The binder covers a surface of the bacterial enzyme UDP-N-acetylmuramoylalanyl-D-glutamate--2,6-diaminopimelate ligase made of an exposed strand, the helices around it and a neighbouring sheet. The sequence shown may be just one domain of the enzyme.

Target: MTELHKKSGKIPLRIDPKLHEALVEHADMEGRSLNNYLTKLLEEGLQPKTFEDRQFVGQVISGENFDLTSRLVKISGIYYRYLIDNATVANIAAQYVVIEANGNILTLRELK

Starting minibinder, 67 residues: NLDLTNYDHITINFPEFAKIKTKMGKRVLLYKLMRKMIRILRLSGASPEEVRRAEIIVANSIEDFLQ

All structures and outcomes here are computed from models of the interface, not measured. Each variant is compared with the template, the best design so far.

## Variant 1

Q: What does Y to L at position 7 do?

A: Predicted affinity holds steady. Either side chain in this binder loop rests against target R14, so the ring seems dispensable. The starting design remains the template.

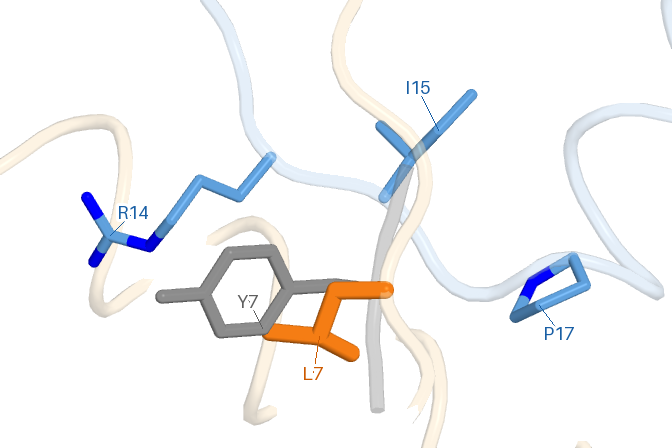
Y (gray) to L (orange) at position 7, with target R14, I15 and P17 in blue. Only one of the repeated predictions is pictured each time, with dashes for its possible hydrogen bonds; a bond that most other predictions lack is treated as absent in the text.

## Variant 2

Q: How does N to D at position 13 fare?

A: The predicted effect is neutral, and N stays. This binder strand residue keeps its backbone hydrogen bond to target N35 and adds a salt bridge to target K10, which may only repay the cost of shedding water.

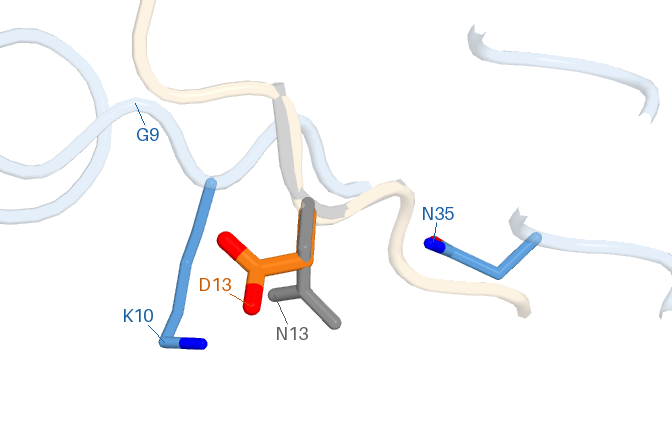
N to D at position 13, with target G9, K10 and N35.

## Variant 3

Q: What follows from I to F at position 10, in the same strand?

A: Predicted binding is about the same, so the template stands. The backbone still pairs with target L13, while the larger side chain leaves target L13, I15 and H20 for L34, N35 and L38, apparently an even trade.

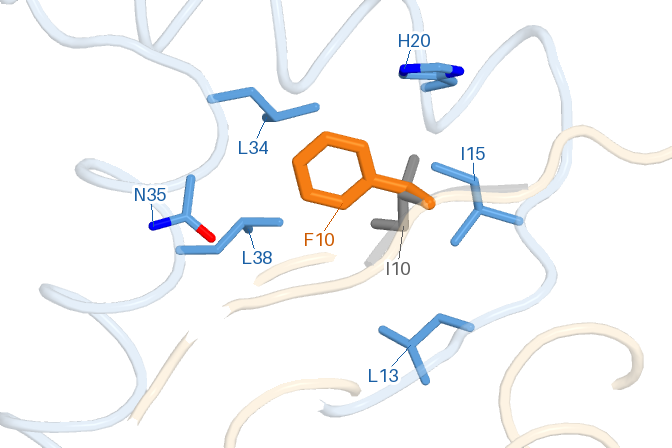
I to F at position 10, with target L13, I15, H20, L34, N35 and L38.

## Variant 4

Q: And I to Q at position 12?

A: There is no clear predicted change, and I is retained. Isoleucine touches target L38 and L42. Glutamine gives up L42 but hydrogen bonds to target T39 and the N35 backbone, perhaps offsetting that loss and others nearby.

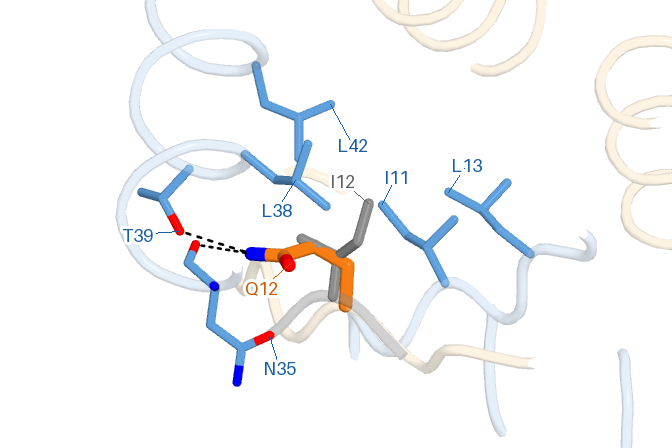
I to Q at position 12, with target N35, L38, T39 and L42.

## Variant 5

Q: What comes of D to Y at position 8?

A: Predicted affinity stays level, leaving the template alone. Tyrosine loses the hydrogen bond to target H20 but still lies against target P17 and H20, and the strand's backbone pairing with target I15 survives.

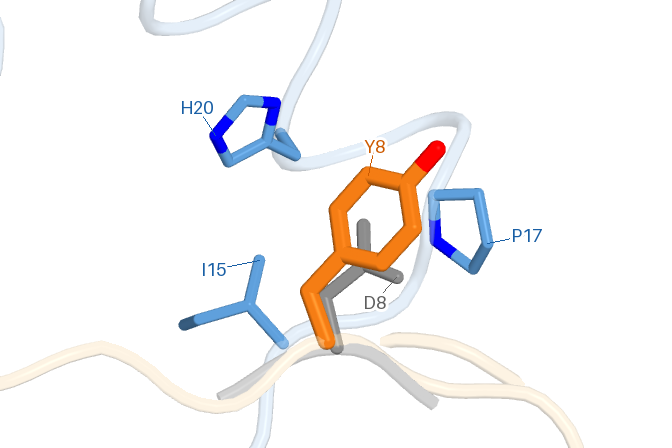
D to Y at position 8, with target I15, P17 and H20.

## Variant 6

Q: What does R to M at position 35, in the binder's second helix, do?

A: The variant is predicted to bind about as tightly and is set aside. Salt bridges to target D85 and E100 disappear. Methionine still touches D85 and reaches target I99, a nonpolar contact that may compensate.

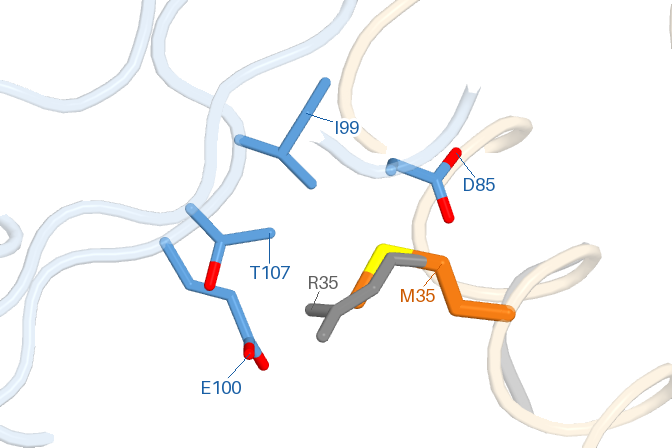
R to M at position 35, with target D85, I99 and E100.

## Variant 7

Q: How does N to V at position 6 turn out?

A: It brings neither a predicted gain nor a loss, so N stays. Both versions of this loop residue only graze target P17, which probably leaves their polarity little to act on.

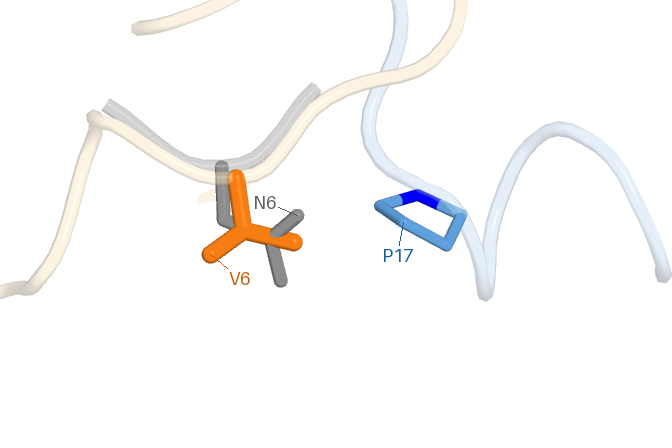
N to V at position 6, with target P17.

## Variant 8

Q: What about S to V at position 44, in the second helix?

A: The predicted effect is negligible, and the template stands. Valine settles against target A22, which serine hardly reaches, while binder M34 loses contact with target R109.

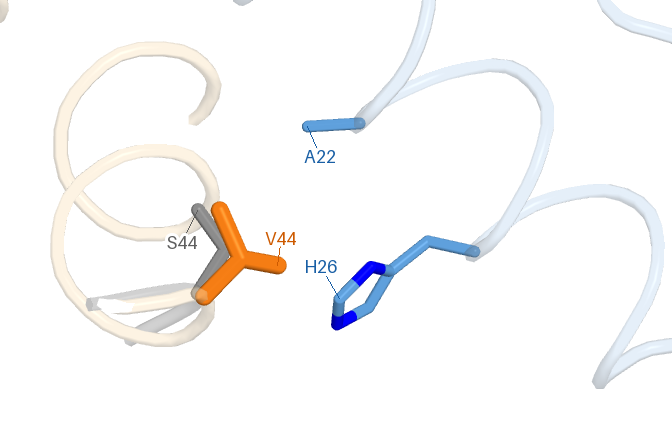
S to V at position 44, with target A22 and H26.

## Variant 9

Q: What follows from A to H at position 59, in the third helix?

A: Predicted affinity rises, and this variant becomes the template. Alanine scarcely reaches R109 on the target's sheet, whereas histidine hydrogen bonds to it. An unprotonated ring nitrogen can accept a bond from arginine, so added reach and suitable polarity probably explain the result.

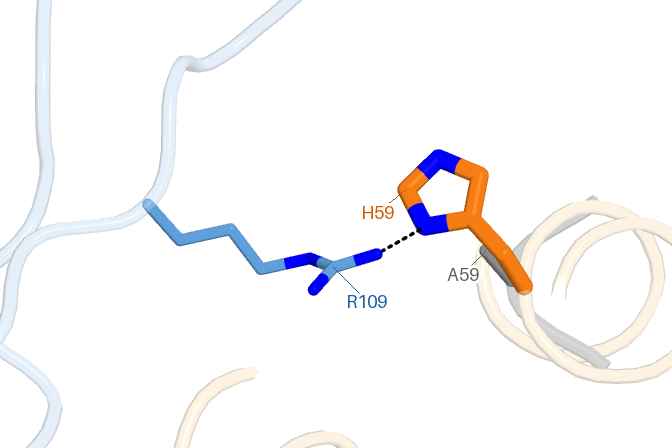
A to H at position 59, with target R109.

## Variant 10

Q: How does D to E at position 8 fare?

A: Predicted binding roughly matches the new template, which keeps D. The longer acid no longer rests against target H20 but preserves the hydrogen bond to it, along with backbone pairing to target I15.

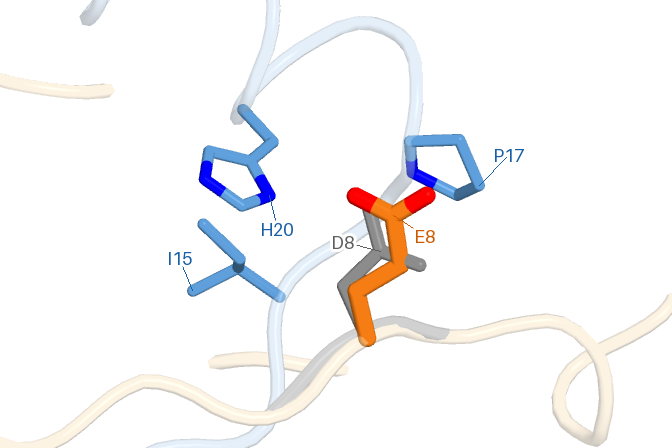
D to E at position 8, with target I15, P17 and H20.

## Variant 11

Q: And V to L at position 58, in the third helix?

A: Predicted affinity hardly moves, so V stays. The contact shifts from target I15 to target L13, which binder S61 stops touching. One hydrophobic contact seems to substitute for another.

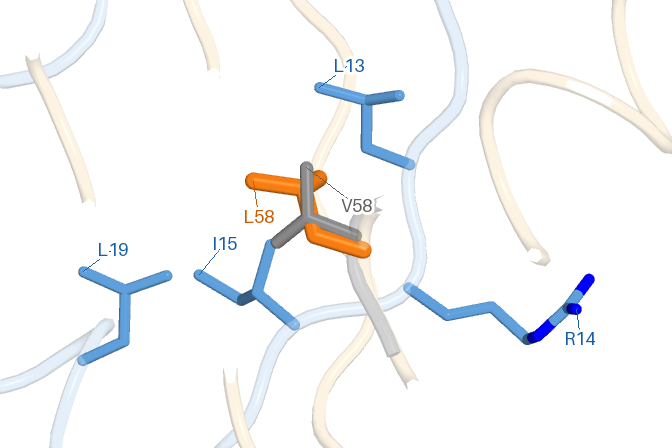
V to L at position 58, with target L13 and I15.

## Variant 12

Q: What does I to P at position 40, in the second helix, do?

A: The predicted effect is neutral, and the mutation is dropped. Proline keeps contact with target A22 and H26 but loses L23 and Y37, while neighbouring contacts rearrange. Since proline also tends to disrupt helices, the contacts do not readily explain this tolerance.

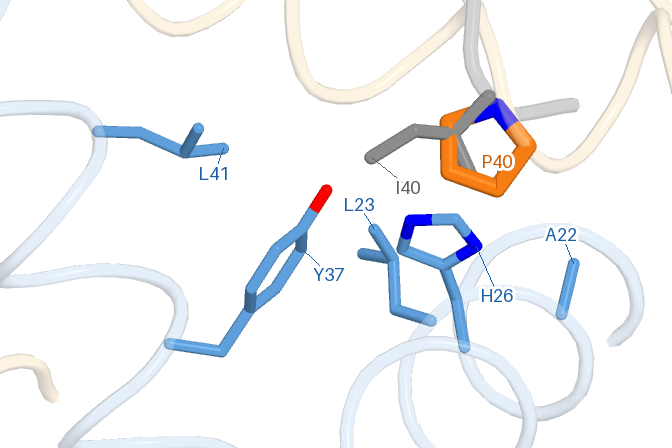
I to P at position 40, with target A22, L23, H26 and Y37.

## Variant 13

Q: What comes of L to I at position 41?

A: Predicted binding is essentially unchanged, as is the template. Both isomers lie against target K18 and L19, suggesting that branching matters little at this helical position.

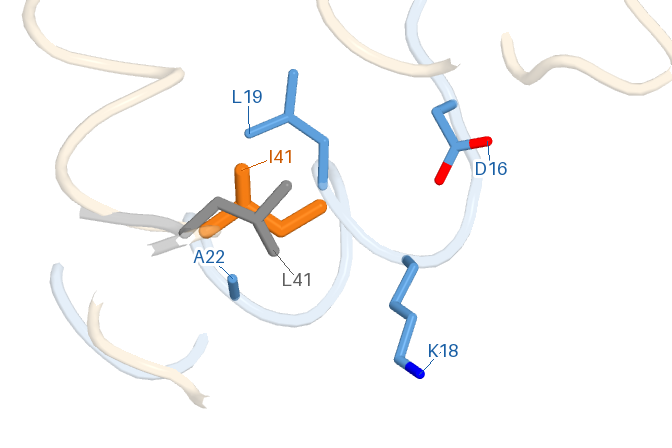
L to I at position 41, with target K18 and L19.

## Variant 14

Q: What about E to D at position 55, in the third helix?

A: This variant is predicted to bind more tightly and becomes the template, carrying H59 along. Both acids form a salt bridge with target R109, but the shorter one no longer sits close to the negative charge of target D85. Relief of that repulsion is a plausible cause.

Shifts elsewhere may contribute. Binder R27 meets target L111, binder V28 moves from target I99 to V57, and binder K36 hydrogen bonds to the backbone of target L41. Binder R35 and V58 lose touch with target I99 and I15, respectively.

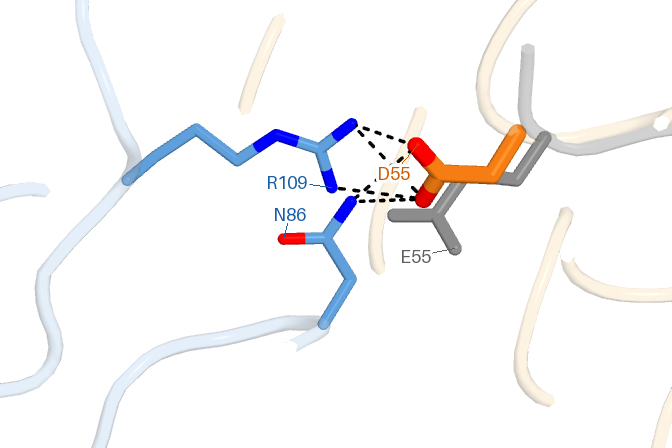
E to D at position 55, with target N86 and R109.

## Variant 15

Q: How does A to V at position 18, in the first helix, turn out?

A: Predicted affinity is level with the template, so A stays. Valine keeps the contact with target K7 and adds target S8, a small polar residue that probably offers little hydrophobic surface.

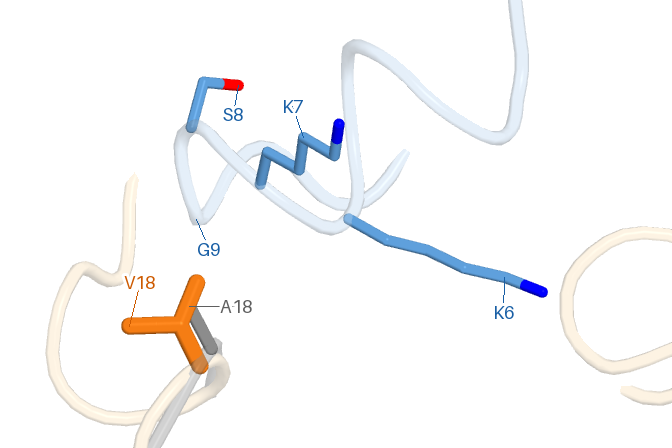
A to V at position 18, with target K7 and S8.

## Variant 16

Q: What follows from T to Q at position 11, in the strand?

A: No clear predicted gain or loss appears, and T is kept. Either residue leans on target K10. A new hydrogen bond elsewhere, from binder R42 to target N86, makes no evident difference.

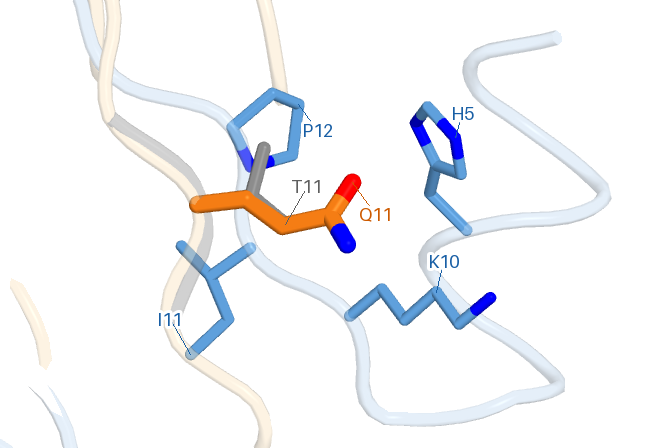
T to Q at position 11, with target K10, I11 and P12.

## Variant 17

Q: What does F to Q at position 17, in the first helix, do?

A: The predicted effect is neutral, and the template stands. A hydrophobic contact with target I11 gives way to a hydrogen bond with target E43, while binder F14 loses touch with target T39 and E43. These and other nearby shifts may cancel out.

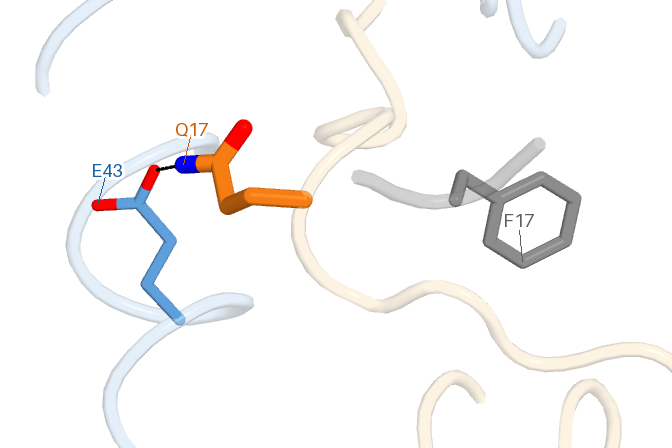
F to Q at position 17, with target E43 and the old binder overlaid on the new pose.

## The resulting design

The best design combines A to H at position 59 with E to D at position 55. It shows a large predicted gain over the start, and its interface is modelled with confidence.

Final sequence: NLDLTNYDHITINFPEFAKIKTKMGKRVLLYKLMRKMIRILRLSGASPEEVRRADIIVHNSIEDFLQ

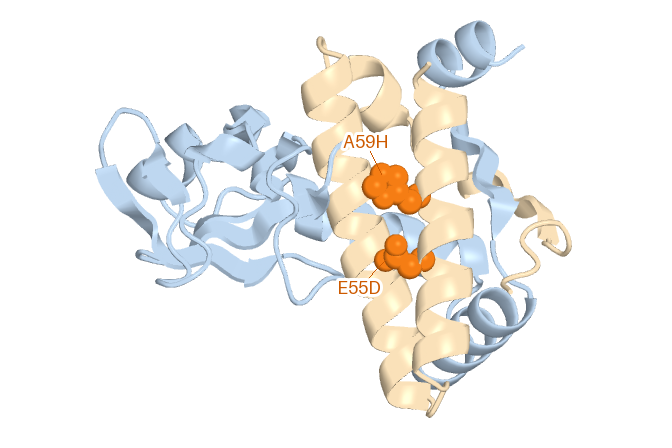
The final complex, with the target pale blue, the binder pale orange and the mutated side chains D55 and H59 as orange spheres.

## What this target wants

The predictions favor a binder strand whose positions 8, 10 and 12 pair with the backbone of target I15, L13 and I11. This pairing survives every side chain tried there. Around it, hydrophobic binder F14, L29 and L33 cover the target helix bearing L42, while binder M37, I40 and L41 cover the one bearing L19 and L23. Binder E50, R53 and D64 supply opposite charges to target K18, D16 and R14. Most of these surrounding positions are never mutated, so their importance is inferred from contacts.

Both predicted gains arise beside target R109. The models favor a side chain long enough to hydrogen bond with it at binder position 59, and a short acid at position 55. They suggest avoiding a longer acid that approaches target D85. No mutation tried causes a clear predicted loss, but swapping similar hydrophobic groups, adding a small peripheral contact or trading packing for polar bonds leaves predicted affinity about where it is.